An arginine on one strand of the target, an immunity 8 family protein from Betaproteobacteria, brings a positive charge to a site rich in glutamates. The binder facing it is an antibody Fv. Every structure and outcome here comes from modelling, so the effects are plausible predictions that remain untested.

Target sequence: MRAQLKEMYSLQIPEMLKDFRPEASRNFGISIRLMIGPEGADQSESFDILVCTPTWIQDRLREEGCIWGRHMLITQEYDYKLILQSLSAYISSCTGKDWDEVANKVARIAAWEFEDYRPLN

Starting antibody: VH: QVQLPESGPRLVKPSETLSLTCSVSGESIDGRFYSWTWIRQHPGKGLEWIGNIWRYFLTTYSPSLKTRLTISIDTSKNQFYLRLNSATAADTAVYYCARKNQRGHAIRDYHSGMDVWGQGTTVTVSS VL: DIVMTQSPLSLPVTPGEPASISCRSSQSLRRHKHHERLDWYLQKPGQSPQLLIYLASHRASGVPDRFSGSGSGTYFTLKISRVEAEDVGVYYCMQGFMAPYTFGQGTKVEIK

Predicted complex (target, then binder):
Amino acid sequence: MRAQLKEMYSLQIPEMLKDFRPEASRNFGISIRLMIGPEGADQSESFDILVCTPTWIQDRLREEGCIWGRHMLITQEYDYKLILQSLSAYISSCTGKDWDEVANKVARIAAWEFEDYRPLN
Amino acid sequence: QVQLPESGPRLVKPSETLSLTCSVSGESIDGRFYSWTWIRQHPGKGLEWIGNIWRYFLTTYSPSLKTRLTISIDTSKNQFYLRLNSATAADTAVYYCARKNQRGHAIRDYHSGMDVWGQGTTVTVSS
Amino acid sequence: DIVMTQSPLSLPVTPGEPASISCRSSQSLRRHKHHERLDWYLQKPGQSPQLLIYLASHRASGVPDRFSGSGSGTYFTLKISRVEAEDVGVYYCMQGFMAPYTFGQGTKVEIK
Repeated sequence: MRAQLKEMYSLQIPEMLKDFRPEASRNFGISIRLMIGPEGADQSESFDILVCTPTWIQDRLREEGCIWGRHMLITQEYDYKLILQSLSAYISSCTGKDWDEVANKVARIAAWEFEDYRPLN
Repeated sequence: QVQLPESGPRLVKPSETLSLTCSVSGESIDGRFYSWTWIRQHPGKGLEWIGNIWRYFLTTYSPSLKTRLTISIDTSKNQFYLRLNSATAADTAVYYCARKNQRGHAIRDYHSGMDVWGQGTTVTVSS
Repeated sequence: DIVMTQSPLSLPVTPGEPASISCRSSQSLRRHKHHERLDWYLQKPGQSPQLLIYLASHRASGVPDRFSGSGSGTYFTLKISRVEAEDVGVYYCMQGFMAPYTFGQGTKVEIK
């Protein structure tokens, strides 16, 4: 079983990510929702990643003192093709015997919606 | 049980800053896949979304308020804040804080929406 | 911004009878094949709003099964199969598809 990126969007941004132009291409931070599921299947689950720049991180550090670096993709500037290529490359390398194994590998880079999830009875 | 009481001055003078606090109890404010939301309701009117704050201090603001609005979070106090500069009588409203579930799934059943609300606090902007 | 339009704006009801409220969006609220990002909220007199329905058709925890939501794309309906006196208040639809999140005008449900 192999992970496949099905869709990529942000709840912060009204336009398509391919058409998005941040006010400062070298100073932004956006939450991107990745819909990822098994290759060849319709199912997908959500994984969230922060895509941000070093300048954005520096600004947050001045305000917060420290920040946790988990689930970040750090890029020099907003480049949709590079972001998509980088995410797709890692996601397609995630394989395993079942979806939970695959999703746990994806969860190394992006916050999985079912990480530590307890289903209702 | 999660609760979101709002607090702050009930009377604000014109041109001053409207400042409100939402205290989160019963869970950590830095929980995954939640955003923390401010909503207001003018006298006799409907609900208006003001803005929210996400993990990593990401903010999204209503365009009509963006130039005067700051939403911030203090994870050590488990609180988030509304600051609205240059208040006018048009800012008179009941202000609510709410937790928005951002956990999305294409196929599986799960929870979403603003599932926890504060009791609301009335702010009057008047001389 | 996505405009949400509710109808009717005022709905007098008789207890025990069904009620229906519609909500239209200025654009589709579907981001993937299975999700309409539309919520319904009830604000009872003197109370904070409460979530009734999320993702167009899912009842929130503790919401009675006489409440049901349906719809897709740009047109959505909230139905109450048998109205009770406690169901009075103002009903709002809200799109959660993209910021800025926007509410309908509200529908005031009251006993005639």

Numbering runs sequentially along each chain rather than following an antibody scheme. Each design is compared with the parent, the best design so far.

Heavy-chain Y56D with light-chain R31E ranks worse. In the parent, the tyrosine lies against target L50 and hydrogen-bonds to the backbone of target R70, while the arginine rests on target Y9. The variant has no reliable pose, but two new carboxylates may be unwelcome on an already acidic surface.

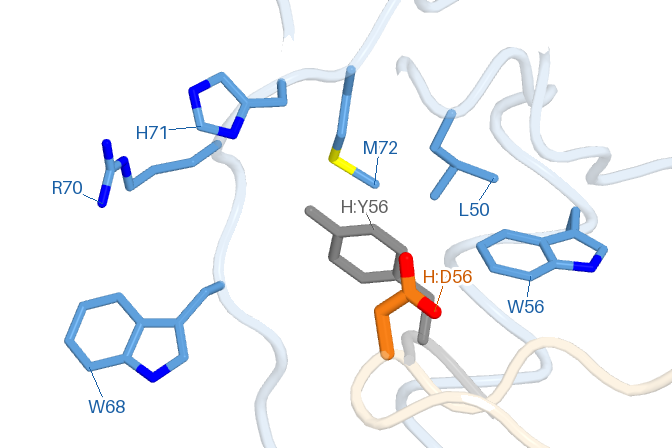
Heavy-chain Y56D near target L50, R70 and M72, with the old side chain gray, the new one orange and target residues blue. Only one of the repeated predictions is pictured each time, with dashes for its possible hydrogen bonds; a bond that most other predictions lack is treated as absent in the text.

Heavy-chain G104T, in CDR-H3, is predicted to be harmful. The glycine's backbone hydrogen-bonds to target S46, and with threonine the model cannot settle on a pose. A branched side chain may be hard to fit in these surroundings.

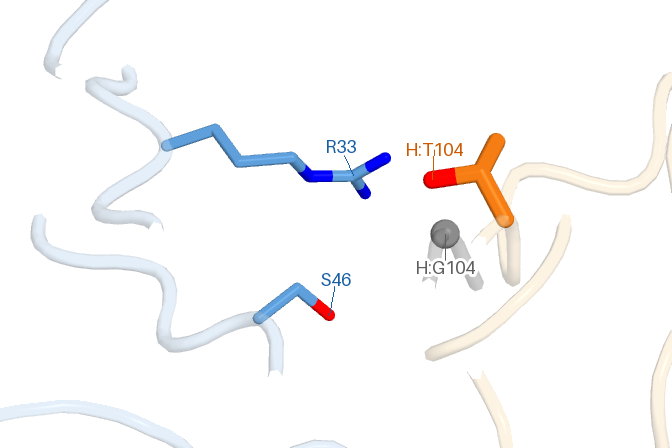
Heavy-chain G104T beside target R33 and S46.

Combining heavy-chain G104T with light-chain H32V, K33S and A99V ranks far better, giving a new parent. The threonine now packs against target R33 and M35 and hydrogen-bonds to target E113. In CDR-L1, valine gives up the histidine's hydrogen bond to target E7, but serine supplies one and contacts target M35, replacing the lysine's salt bridge to target D42. In CDR-L3, V99 covers target L11 through P14, a loop the alanine only grazed. Since G104T alone ranks worse, the gain needs at least one light-chain mutation.

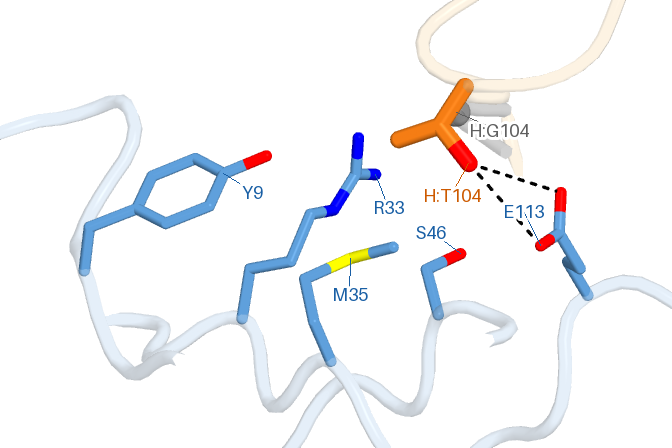
Heavy-chain G104T among target R33, M35, S46 and E113.

The heavy-chain pair R32A and L58F ranks worse. Alanine loses the arginine's salt bridge and hydrogen bond to target E115. Phenylalanine keeps the leucine's contacts with target Q12, S31 and L50 and adds target W56, but neighboring heavy-chain F57 leaves target E64. Either mutation could be responsible.

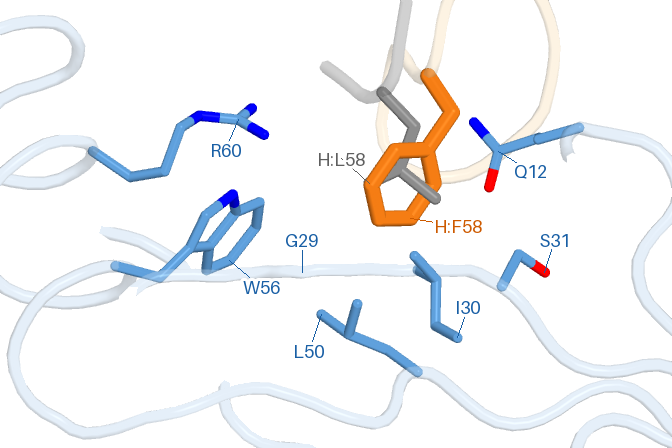
Heavy-chain L58F near target Q12, S31, L50 and W56.

Together, heavy-chain R55K, Y56I, F57T and T104R are predicted to be very harmful, and no dependable pose emerges. CDR-H2 loses the rings that met target L50, R60 and E64. The new arginine at 104 replaces a threonine lying against target R33, so crowding and charge repulsion may contribute.

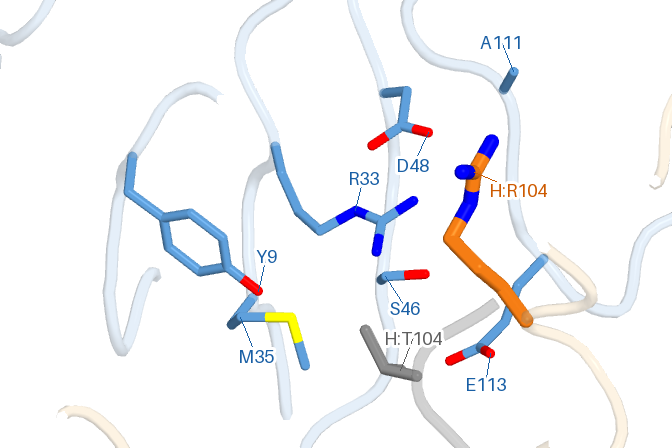
Heavy-chain T104R laid onto the parent's pose, near target R33, M35 and E113.

Heavy-chain T60A is predicted to be helpful and is carried forward. Both threonine and alanine only brush target Q12. Nearby, heavy-chain W54 shifts from target S31 to Q12, and heavy-chain L58 reaches target I30. The smaller side chain may let CDR-H2 settle differently, although the contacts offer no clear explanation.

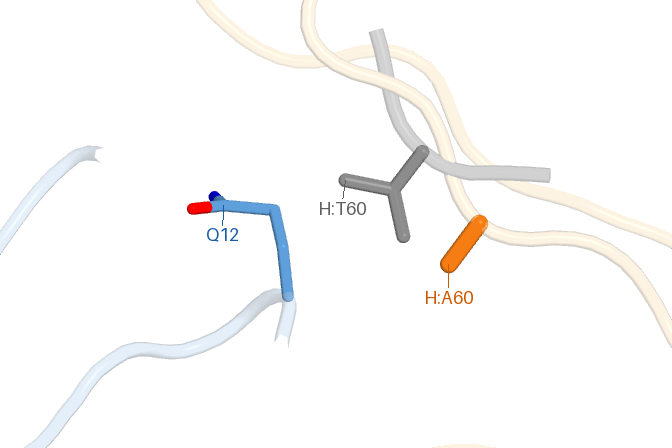
Heavy-chain T60A next to target Q12.

A design with heavy-chain R32F and L58F plus light-chain R31G and S33T ranks far worse. The two arginines formed salt bridges to target E115 and E7, and the serine also hydrogen-bonded to target E7. Losing both charge pairs is a plausible cause, but without a trustworthy pose this remains a guess.

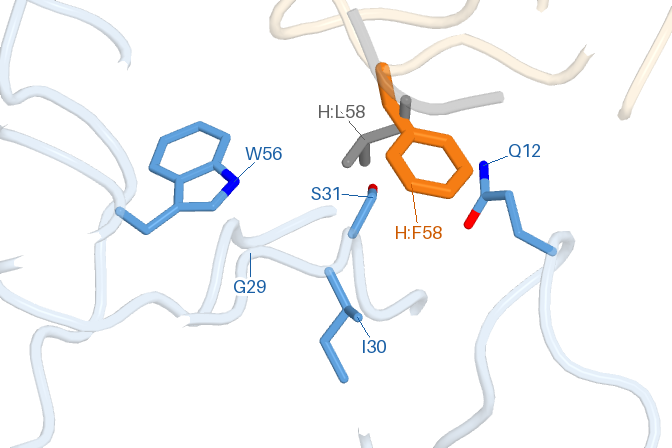
Heavy-chain L58F beside target Q12, I30 and S31.

Heavy-chain R103S, T104F and H105E, joined by light-chain H34Y, are predicted to do great harm. All three CDR-H3 residues previously hydrogen-bonded to target E113. Now the pose moves, serine and phenylalanine find no stable partner, and glutamate bonds to target Y9, perhaps driven away from target E45 and E113 by like charge. The light-chain tyrosine touches target Y9 without the histidine's hydrogen bond.

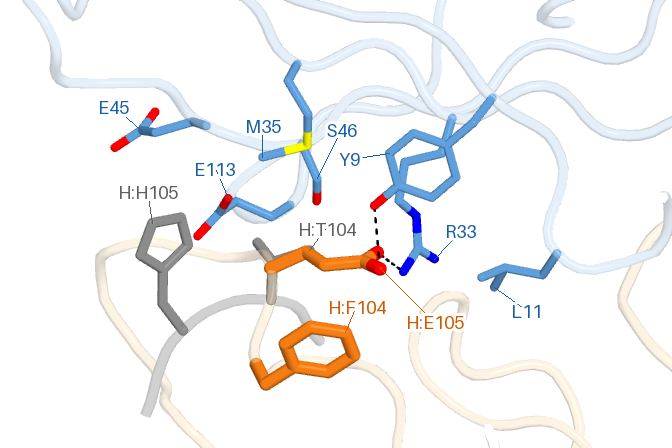
Heavy-chain T104F and H105E with target Y9, R33, E45 and E113.

Heavy-chain W54Q with light-chain G96D ranks better and becomes the parent. The tryptophan packed against target L11 and Q12, which glutamine merely skims, and light-chain position 96 has no lasting target contact before or after. Elsewhere, heavy-chain F33 gains target W112 and light-chain V32 gains target K6 and E7, while some other contacts lapse. The benefit seems indirect and cannot be assigned to either mutation.

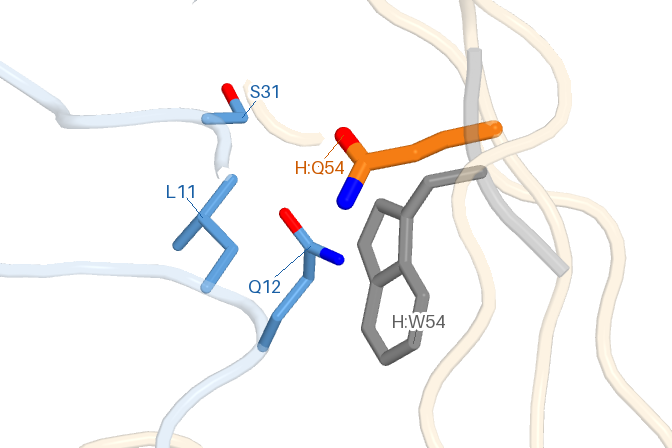
Heavy-chain W54Q near target L11, Q12 and S31.

Pairing heavy-chain F33H with light-chain V99W ranks far worse. Histidine loses the phenylalanine's contact with target W112. Tryptophan gains a backbone hydrogen bond to target L11 but abandons target I13 and P14. The antibody shifts, pulling heavy-chain Y56 and F57 from their partners, possibly because the large ring cannot sit where valine did.

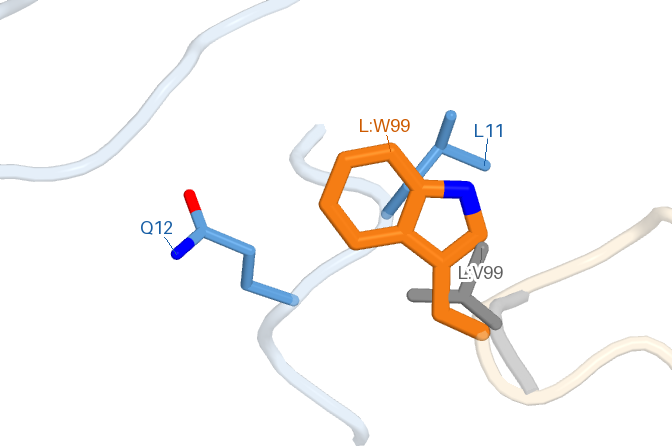
Light-chain V99W with target L11 and Q12, the parent laid onto the new pose.

Heavy-chain Q54N is predicted to be very harmful. Shortening the side chain by one methylene removes its faint contacts with target L11, Q12 and S31. Heavy-chain R32 also loses its salt bridge to target E115, and heavy-chain F33 and Y56 leave target W112 and L50. These wider losses may matter more than the local one.

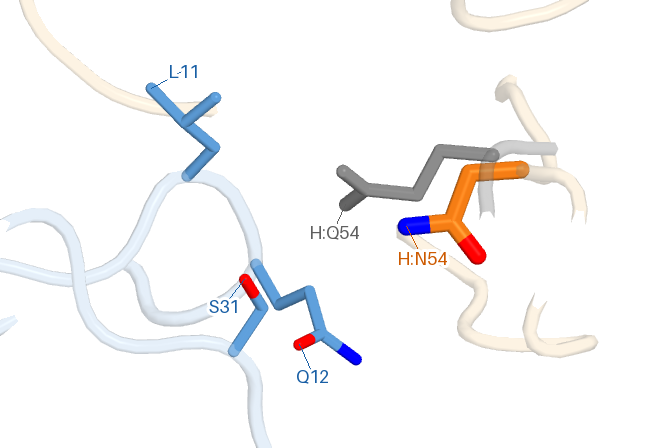
Heavy-chain Q54N beside target L11, Q12 and S31.

With heavy-chain Y56W, T59Y, R103I and D109S, the design ranks far worse. In a displaced pose, tryptophan meets target W56 and R60, giving up the tyrosine's hold on target L50 and R70. Isoleucine trades target E113 for F114, and serine loses the aspartate's contact with target L120. A new backbone hydrogen bond from heavy-chain Y59 to target Q12 evidently does not compensate.

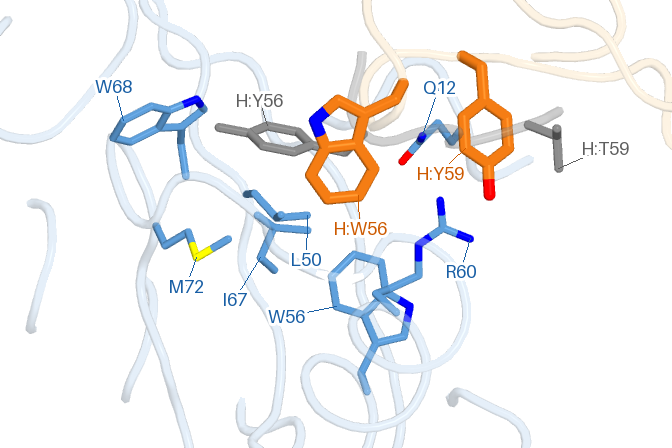
Heavy-chain Y56W and T59Y near target Q12, L50, W56 and R60.

Light-chain H35I and M98R are jointly predicted to be helpful, and both are kept. Position 35 stays marginal, just reaching target M35. Methionine lay against target P14 and E15, whereas arginine keeps the proline contact and hydrogen-bonds to its backbone, a suitable partner for a donor side chain. Heavy-chain L58 and T59 also gain contacts with target W56 and Q12, so that bond may be only part of the benefit.

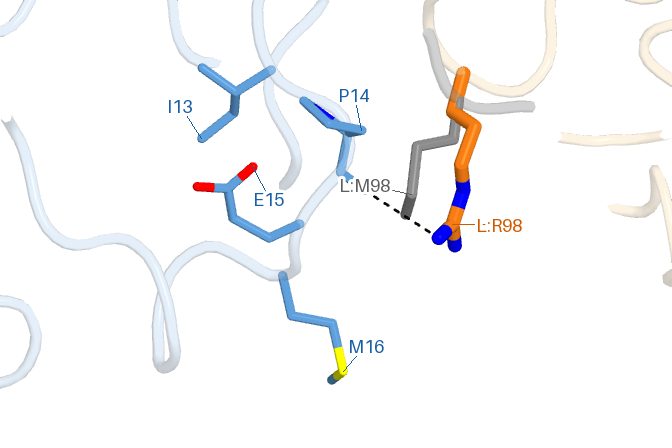
Light-chain M98R alongside target I13, P14 and E15.

Heavy-chain H105N is predicted to be harmless but brings no gain, so the parent stands. Asparagine preserves the histidine's hydrogen bond to the target S44 backbone and its contact with target F114, while exchanging packing on target E45 for a backbone bond to target E113. A neutral donor appears sufficient here.

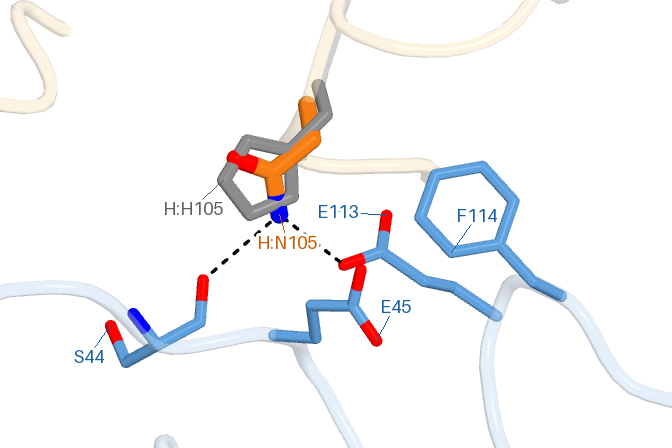
Heavy-chain H105N among target S44, E45, E113 and F114.

Heavy-chain Q102T with light-chain R37H ranks about level with the parent and is not kept. Threonine retains the glutamine's backbone hydrogen bond to target R33, adds a side-chain bond to it and touches target L11. Histidine removes a positive charge near target R33. Lost contacts with target W56 and Q12 may offset these gains.

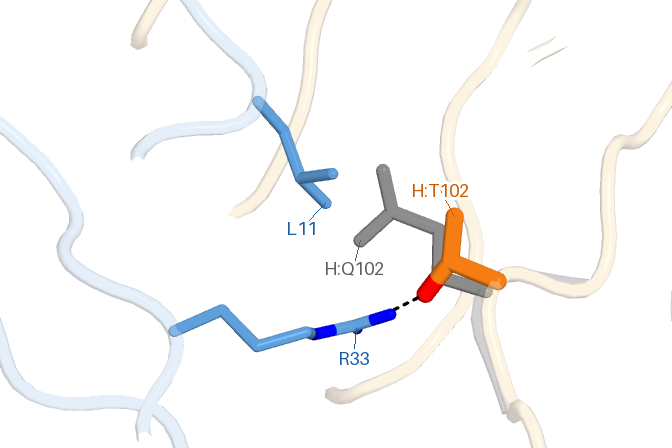
Heavy-chain Q102T with target L11 and R33.

On its own, light-chain R37H is predicted to be harmless, and the parent is unchanged. The arginine sat near target R33, while histidine only grazes target Y9. The apparent repulsion therefore seems to cost little.

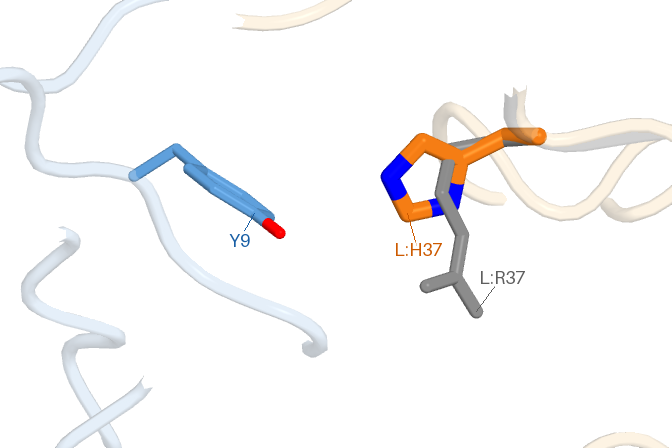
Light-chain R37H near target Y9.

Heavy-chain R32F with Q54N ranks about the same and is not adopted. Phenylalanine gives up the salt bridge to target E115, escapes the like charge of target R70 and packs against target H71 and A111. Asparagine now hydrogen-bonds to target S31, which glutamine only brushed. Q54N alone ranked far worse in an earlier parent, so its effect appears to depend on the surrounding residues.

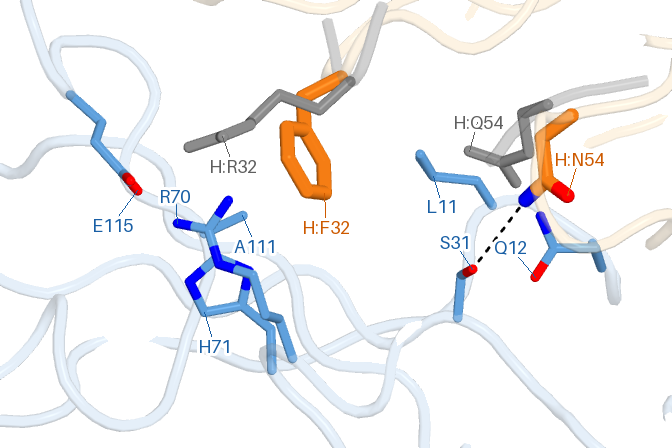
Heavy-chain R32F and Q54N with target S31, R70, H71, A111 and E115.

The best design overall is the one that introduced light-chain H35I and M98R. It also carries heavy-chain W54Q, T60A and G104T and light-chain H32V, K33S, G96D and A99V. It ranks far better than the start, and its interface is confidently modelled.

Final antibody: VH: QVQLPESGPRLVKPSETLSLTCSVSGESIDGRFYSWTWIRQHPGKGLEWIGNIQRYFLTAYSPSLKTRLTISIDTSKNQFYLRLNSATAADTAVYYCARKNQRTHAIRDYHSGMDVWGQGTTVTVSS VL: DIVMTQSPLSLPVTPGEPASISCRSSQSLRRVSHIERLDWYLQKPGQSPQLLIYLASHRASGVPDRFSGSGSGTYFTLKISRVEAEDVGVYYCMQDFRVPYTFGQGTKVEIK

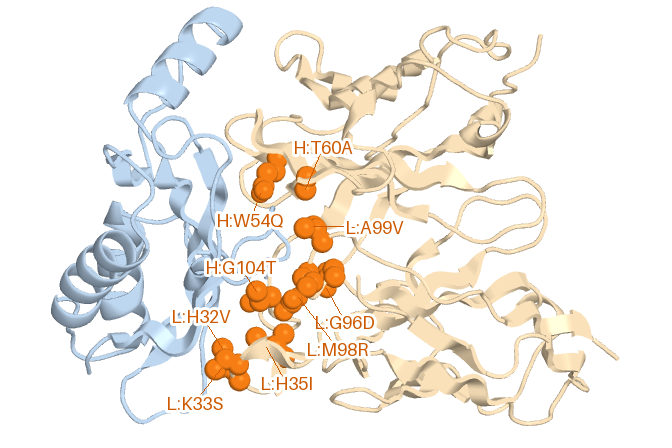
The final complex, with the target pale blue, the binder pale orange and side chains that differ from the start as orange spheres.

The predictions favor a CDR-H3 that offers hydrogen bonds to target R33, S44 and E113. Heavy-chain T104 suits this role when accompanied by the light-chain mutations, and heavy-chain position 105 accepts histidine or asparagine. Heavy-chain R108 pairs with target E45 and D100, and light-chain R31 with target E7. Compact light-chain V32 and S33 fit along target K6, E7 and D42 through S44, while light-chain V99 and R98 cover the loop around target P14. Heavy-chain F33, Y56, F57 and L58 supply aromatic and hydrophobic packing against target W112, L50, E64 and W56.

The predictions disfavor designs that put carboxylates near the target's glutamates, place bulky side chains at heavy-chain 104 or light-chain 99, replace heavy-chain Y56 or remove several salt bridges at once. These cautions come from combined mutations and are tentative. Heavy-chain G104T and Q54N each fare differently in different company, so a mutation is best judged in the design that will carry it.